# A minibinder against a DUF1320 domain protein from Opitutaceae

The target, a DUF1320 domain-containing protein from Opitutaceae: MQWITLTAADLNDYLLAKQMEALRTKALAAGQADPFGPVAVDVVNKVRSYIASNTANRVSATPLAIPPELKIDTCYLIIAPMLGRLGIDLTKDQSEAVARAYSTLIGLRDKKLLVSMPDDPVEPDVQPESAPGFWGSDEKIPL

The starting design, an 83-residue minibinder: QFNVTFFIFVMELEVARNEKYVKTVDGPDVSEEFVKDFYKIYKDFDSGFKKNKKLFSKADKKKVKKIAKAFKKIEKQYKKLMQ

Here is the predicted structure of the unmutated complex.
């Protein structure tokens, strides 16, 4: 499955016209930081981290790529903090979609959900245990 | 302080929204409110860039050119739909 990288256009289906108008007004005013770029990177990396926490899944080697089946959930996980930073309210329906998106991440972490295998999977680390410490493998290797 | 990256992000959203609308709407069904909003957006884009031109990098101005081309194309599509 080819994983996707989100664009600004992907958010349009999940933003209300009133929210778009508020975004536009804030963008024309002074004193606003970019609410999208850093938020989108942080959210996507978190989603990828949750996918990777289940060893039955693999993440794409393409930076910031996500499985297409997580597009909607990931969009809502971006929109919530983006609008929040600008003081723009979510609707009840949007808040419920954010809650469902968090439930999806919990399902990934708890190994209850699989995602489509990317075309360019990152190989899992084979981590021999170094002399001191713990390497995410439960097995120590004599050095 | 005016944020160039935020401005470009919002204008890219507005381009995408209007591109989708003009590709999917039938001419008789074109919303007068949507067209009015488009012209307001296009005006805000032009004035926002002109007022703050010195803050835009060369790379940002490239993006602004692409957005401007897209707005012009969308305008042409709206005019065709409203014939």
């Amino acid at each position: 499955m080819q994983w996707i990288t989100l664009t600004a256009a992907d958010l349009n289906d999940y933003l209300l016209a009133k929210q778009m108008e508020a975004l536009r007004t804030k963008a024309l005013a002074a004193g606003q930081a970019d609410p999208f770029g850093p938020v989108a990177v942080d959210v996507v990396n978190k989603v990828r981290s949750y996918i990777a926490s289940n060893t039955a899944n693999r993440v794409s080697a393409t930076p910031l790529a996500i499985p297409p089946e997580l597009k909607i959930d990931t969009c809502y996980l971006i929109i919530a903090p983006m609008l929040g930073r600008l003081g723009i309210d979510l609707t009840k329906d949007q808040s419920e979609a954010v809650a469902r998106a968090y439930s999806t991440l919990i399902g990934l972490r708890d190994k209850k959900l699989l995602v489509s295998m990317p075309d360019d999977p990152v190989e899992p680390d084979v981590q021999p245990e170094s002399a001191p410490g713990f390497w995410g493998s439960d097995e120590k290797i004599p050095l | 302080q005016f944020n160039v990256t935020f401005f470009i992000f919002v204008m890219e959203l507005e381009v995408a929204r209007n591109e989708k609308y003009v590709k999917t709407v039938d001419g008789p069904d074109v919303s007068e409110e949507f067209v009015k909003d488009f012209y307001k957006i296009y005006k805000d884009f032009d004035s926002g860039f002109k007022k703050n031109k010195k803050l835009f990098s060369k790379a940002d101005k490239k993006k602004v050119k692409k957005i401007a081309k897209a707005f012009k194309k969308i305008e042409k599509q709206y005019k065709k739909l409203m014939q």

The site runs along the target's helices, from Ala8 and Asn12 past Met20, Leu23 and Arg24 to Leu28, then into the loop carrying Gly31 to Pro35, with Phe36, Met82 and Leu86 alongside. The binder lays helix 1 across it, with helix 2 near the target's Arg24 and Leu28.

Nothing here was tested at the bench: the structures and all effects on binding are model predictions. Each round mutates the parent, the best design so far. Mutations are always in the binder, and their contact partners are in the target.

## Helix 1 opposite the target's Ala9 and Asn12

Round 1 combines Leu13Ile with Ala16Tyr, and predicted affinity is far lower. In the parent, Leu13 lies against Ala8 and Met20 and makes a backbone hydrogen bond to Asn12, while Ala16 rests on Ala9. The variant cannot be placed reliably. Branching near the helix backbone or a ring replacing a methyl group could each spoil a close fit.

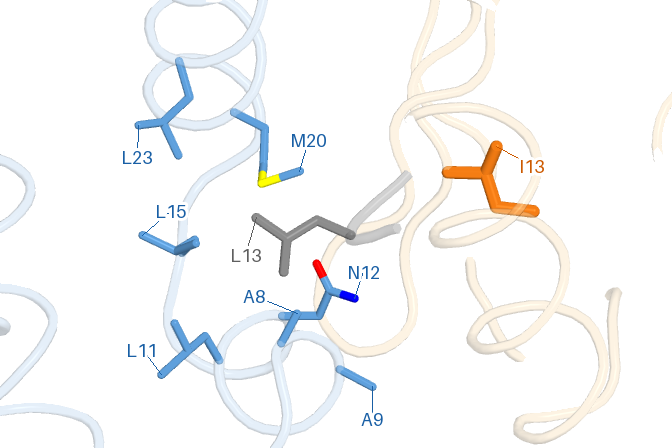
Leu13Ile, overlaid on the parent's pose near the target's Ala8, Asn12 and Met20, with the old side chain gray, the new one orange and target residues blue. Only one of the repeated predictions is pictured each time, with dashes for its possible hydrogen bonds; the text counts only contacts that most of the models share.

In round 2, Leu13Ala and Ala16Leu are expected to reduce affinity sharply. Alanine gives up the reach that takes Leu13 to Met20, and leucine adds bulk opposite Ala9. With no trustworthy pose, either remains a suspect.

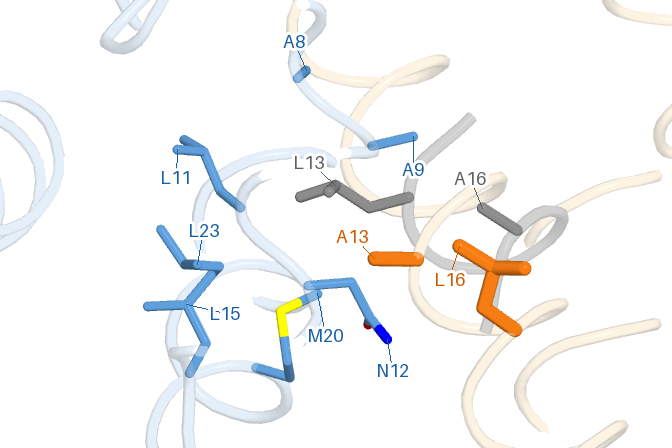
Leu13Ala and Ala16Leu beside the target's Ala8, Ala9, Asn12 and Met20.

Round 3 pairs Ala16Leu with Asp44Met, which is predicted to destabilize the complex severely. The parent's Asp44 leans on Leu28 from helix 2, but where methionine would sit is uncertain, as is the whole pose. Every variant with a larger residue 16 has fared badly, suggesting little room against Ala9, though that change is never made alone. The starting design remains the parent.

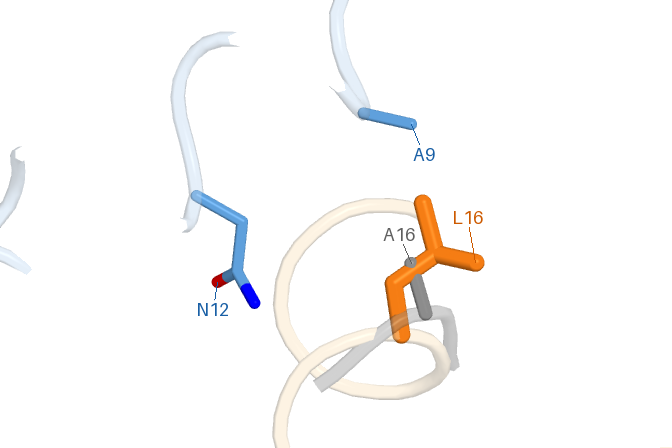
Ala16Leu next to the target's Ala9 and Asn12.

## The N-terminus and the length of helix 1

Round 4 introduces Thr5Ser and Met11Phe, and predicted affinity is higher. Serine stays against Asp34, as threonine did. Met11 had no consistent partner, whereas Phe11 meets Arg24 and Leu28, where a ring can cover both arginine's aliphatic stem and the leucine. That plausibly outweighs the loss of the salt bridge from the binder's Asp37 to Arg24, though the serine may contribute. Both mutations are carried forward.

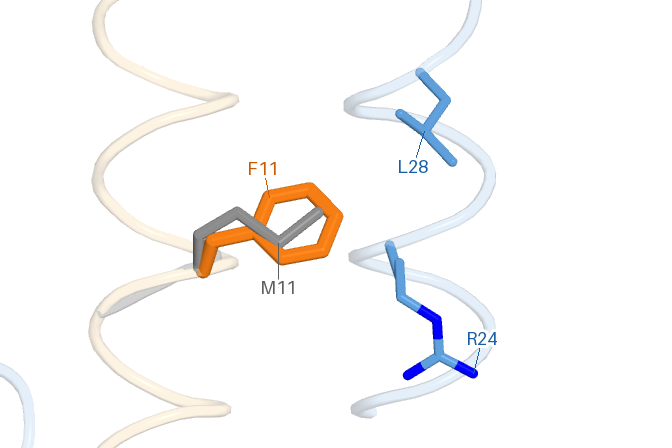
Met11Phe with the target's Arg24 and Leu28.

With Gln1Ile and Lys66Ser in round 5, predicted affinity is lower. Residue 1 keeps its backbone-to-backbone hydrogen bond with Gly31, and residue 66, in helix 3, has no lasting contact in either form. The contacts do not account for the decline.

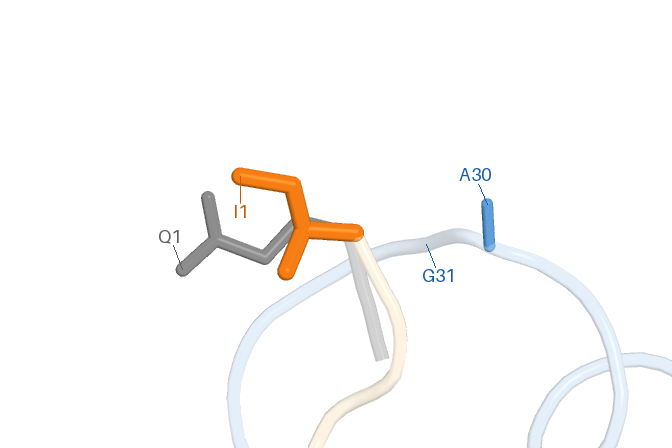
Gln1Ile near the target's Ala30 and Gly31.

Phe11Tyr and Leu13Tyr, in round 6, are expected to reduce affinity greatly, and no dependable pose emerges. One adds a hydroxyl to the ring lying on Arg24 and Leu28; the other puts a bulky ring where leucine sat close to Asn12. Either burying a polar group or crowding could be responsible.

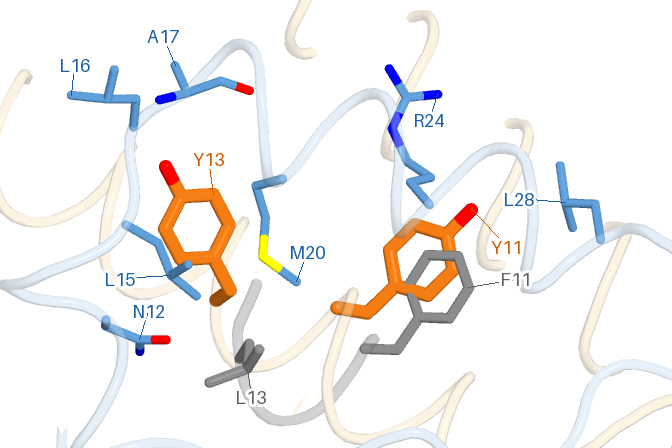
Leu13Tyr and Phe11Tyr among the target's Asn12, Met20, Arg24 and Leu28.

Round 7 brings Phe9Glu and Lys20Glu, and predicted affinity is essentially unchanged. Phe9 had nestled among Ala8, Leu11, Phe36 and Met82. Glutamate keeps Phe36 and hydrogen-bonds to the Gly37 backbone, but approaches the like-charged Asp34, while residue 20 loses its salt bridge to Asp13. New contacts may compensate: the binder's Phe2 reaches Leu28, Glu14 shifts its packing from Met20 to Arg24, and Arg17 bonds to the Asn12 backbone. The parent is retained.

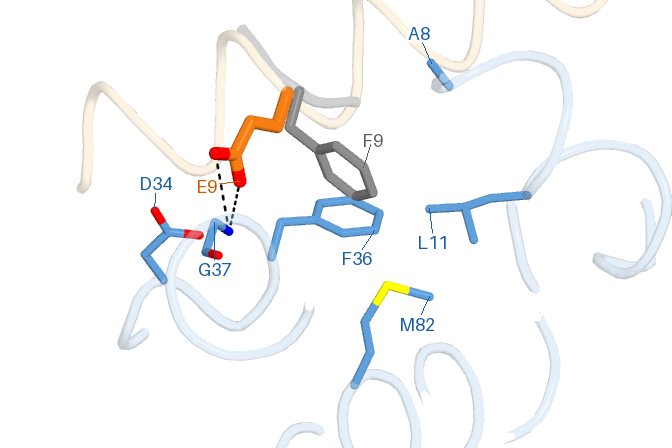
Phe9Glu amid the target's Ala8, Leu11, Asp34, Phe36, Gly37 and Met82.

## The target's Met20, Arg24 and Asp34

Round 8 makes Glu14Phe and Ile41Val, a pair predicted to stabilize the complex. Glu14 touched Met20 and formed a salt bridge with Arg24; phenylalanine gives up the charge and lies against both. The shorter Val41 still meets Arg24, and the binder's Arg17 now rests on Met20. Nonpolar cover may suit this patch better than an exposed ion pair, although the two mutations cannot be separated. This becomes the parent.

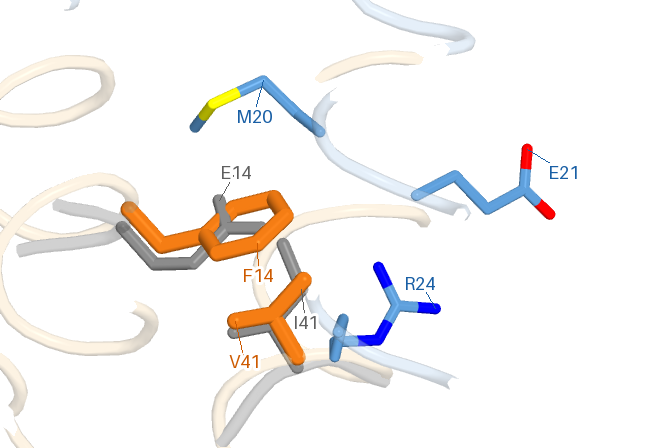
Glu14Phe and Ile41Val around the target's Met20, Glu21 and Arg24.

Next, in round 9, Asn3Ser and Asp44Glu are expected to enhance affinity. Residue 3 moves from Asp34 to Ala33, and the binder's Ser5 gains a hydrogen bond to Asp34, perhaps because its smaller neighbour leaves room. Glu44 keeps the Arg24 salt bridge and Leu28 contact that aspartate has in the parent, with a longer reach. The gain comes even though Leu13 slips off Ala8 and Met20, and Phe14 off Met20. Both mutations are kept.

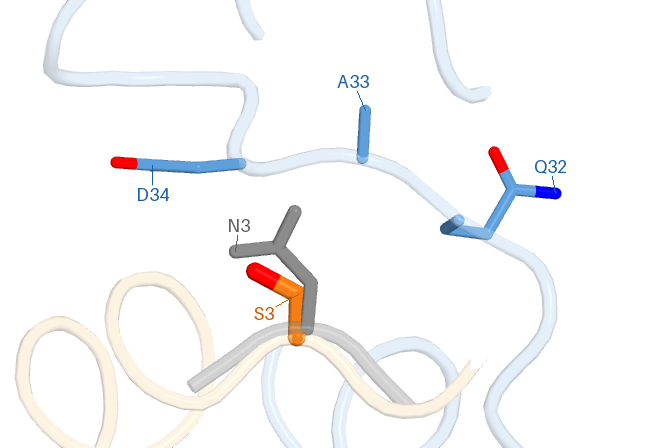
Asn3Ser beside the target's Gln32, Ala33 and Asp34.

Arg17Lys and Gly48Ala leave predicted affinity about the same in round 10. Arginine hydrogen-bonds to Asn12 and to the backbones of Asn12 and Leu15, whereas lysine retains only the packing on Met20. Residue 48 just grazes Leu28 either way, and Ser3 loses Ala33. Arginine's polar network apparently adds little, unless Ala48 offsets its loss by steadying helix 2. The parent stays.

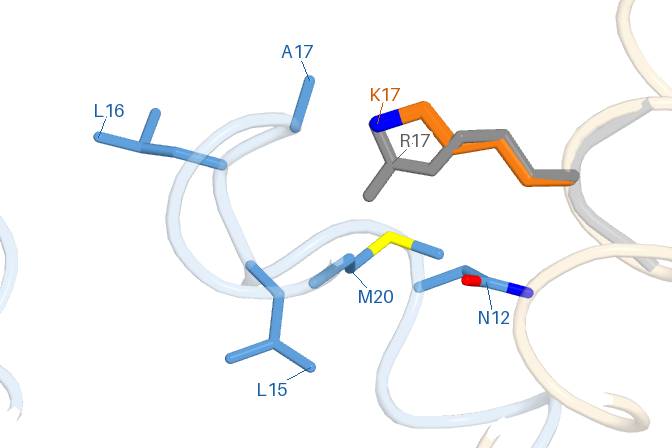
Arg17Lys with the target's Asn12, Leu15 and Met20.

Round 11 restores two starting residues, Ser3Asn and Ser5Thr, and is expected to reduce affinity. Asparagine only brushes Gln32, Ala33 and Asp34. Threonine still touches Asp34 but lacks the hydrogen bond, and the binder's Phe11 loses Leu28. This supports the serines as a pair, probably because small side chains settle closer to the loop, without showing which matters more.

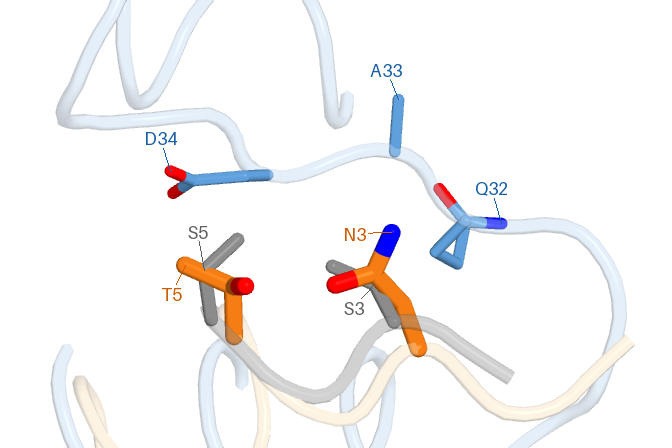
Ser3Asn and Ser5Thr along the target's Gln32, Ala33 and Asp34.

## The helix 1 aromatics and their neighbours

For Phe11Tyr with Leu13Val in round 12, predicted affinity is much lower. Tyrosine keeps Arg24 but leaves Leu28. Valine packs against Ala8, Asn12 and Met20, yet the backbone hydrogen bond to Asn12 is gone. The binder's Arg17 gains packing on Asn12, while Glu44 loses Leu28 and Ser3 loses Ala33. The helices may be seating differently, in a way the added packing does not repay.

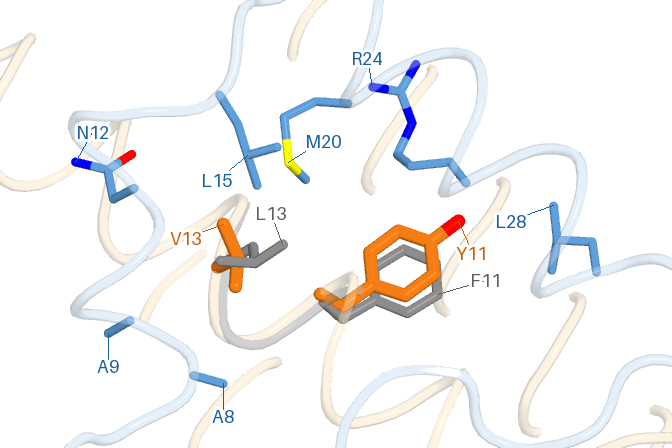
Leu13Val and Phe11Tyr facing the target's Ala8, Asn12, Met20, Arg24 and Leu28.

Round 13, Phe6Ile with Phe11Tyr, is predicted to destabilize the complex greatly. Phe6 fills a pocket lined by Leu23, Lys26, Ala27, Gln32, Asp34, Pro35 and Leu86. Isoleucine stays near Ala27 and the loop, no longer reaching Leu23, Lys26 or Leu86. Tyr11 again misses Leu28, and the binder's serines lose the Ala33 contact and Asp34 hydrogen bond, though Phe9 and Leu13 gain some packing. An underfilled pocket is a likely cost, but Tyr11 has appeared only in poor variants and may share the blame.

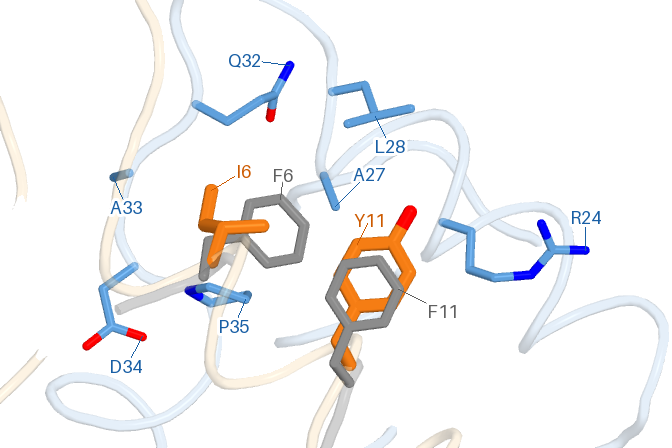
Phe6Ile and Phe11Tyr with the target's Arg24, Ala27, Leu28, Gln32 and Pro35.

In round 14, Ser5Arg and Glu44Tyr give a far lower predicted affinity and no credible pose. Arginine might seem a natural partner for Asp34, but it is much larger than the serine bonded there. Tyrosine, meanwhile, cannot reproduce glutamate's salt bridge to Arg24. Either could underlie the loss.

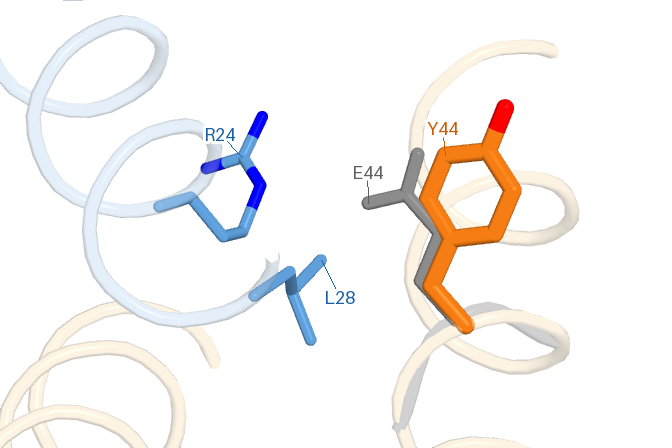
Glu44Tyr, overlaid on the parent's pose, near the target's Arg24 and Leu28.

Phe6Tyr and Met82Leu, in round 15, are expected to reduce affinity. Tyrosine keeps most of the pocket contacts and hydrogen-bonds to the Leu23 backbone, but loses Leu86. The binder's residue 82, in helix 3, stays clear of the target. The hydroxyl is therefore the likelier cause, its new bond perhaps failing to pay for burial in a greasy pocket.

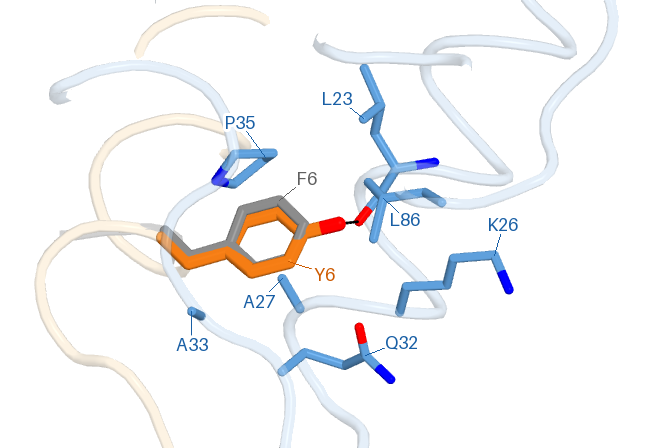
Phe6Tyr among the target's Leu23, Lys26, Ala27, Pro35 and Leu86.

Round 16 combines Phe9Leu and Glu44Lys, and predicted affinity falls steeply. Leucine touches Pro35 and Phe36 but abandons Ala8, Leu11 and Met82. Lysine keeps Leu28 while replacing Arg24's salt-bridge partner with a positive charge. The binder's Phe11 also loses Arg24, and new contacts from Ser3 and Leu13 do not make up the difference. Since an earlier parent tolerated losing Phe9 in round 7, the charge reversal is the stronger suspect, though unproven.

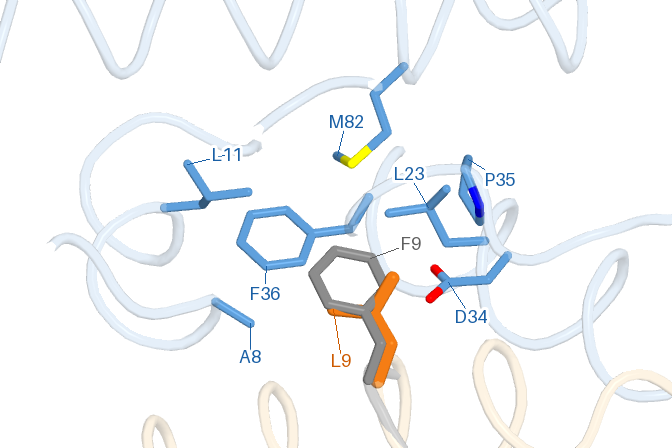
Phe9Leu near the target's Ala8, Leu11, Pro35, Phe36 and Met82.

## The interface as a whole

The best design is the one from round 9, carrying Asn3Ser, Thr5Ser, Met11Phe, Glu14Phe, Ile41Val and Asp44Glu. Its interface is modelled with confidence, and its predicted affinity is far higher than the starting design's.

Its sequence: QFSVSFFIFVFELFVARNEKYVKTVDGPDVSEEFVKDFYKVYKEFDSGFKKNKKLFSKADKKKVKKIAKAFKKIEKQYKKLMQ

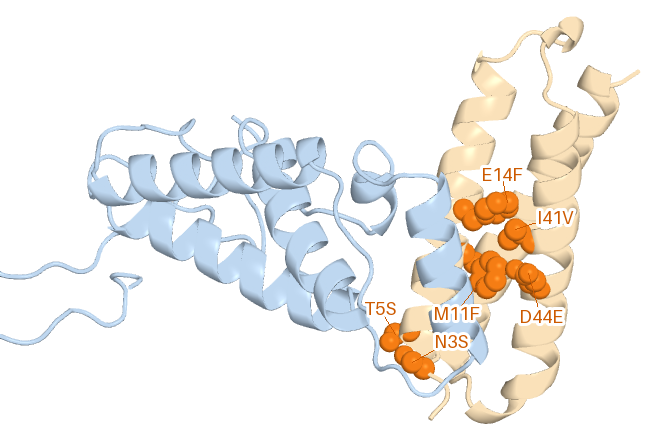
The final complex, with the target pale blue, the binder pale orange and side chains that differ from the start shown as orange spheres.

The predictions favor a nonpolar face on helix 1: Phe6 in the pocket between the target's Leu23, Pro35 and Leu86, Phe11 across Arg24 and Leu28, and the unvaried Phe7 and Val10 beside them. They also favor Phe14 and Val41 as a pair, although Phe14 has no steady contact in the final model. The binder's Phe9 covers the patch by Phe36, but is not shown to be essential.

Around that face, the models prefer small serines at binder positions 3 and 5 against the Ala33–Asp34 loop, leucine at 13, alanine at 16, and an acid at 44 to pair with Arg24. The binder's Arg17 and Lys20 make polar contacts that appear more negotiable. Because mutations always came in pairs, the warnings are inferences: avoid tyrosine at 6 or 11, a smaller side chain at 6, bulk at 5 or 16, replacing Leu13, and removing the negative charge at 44.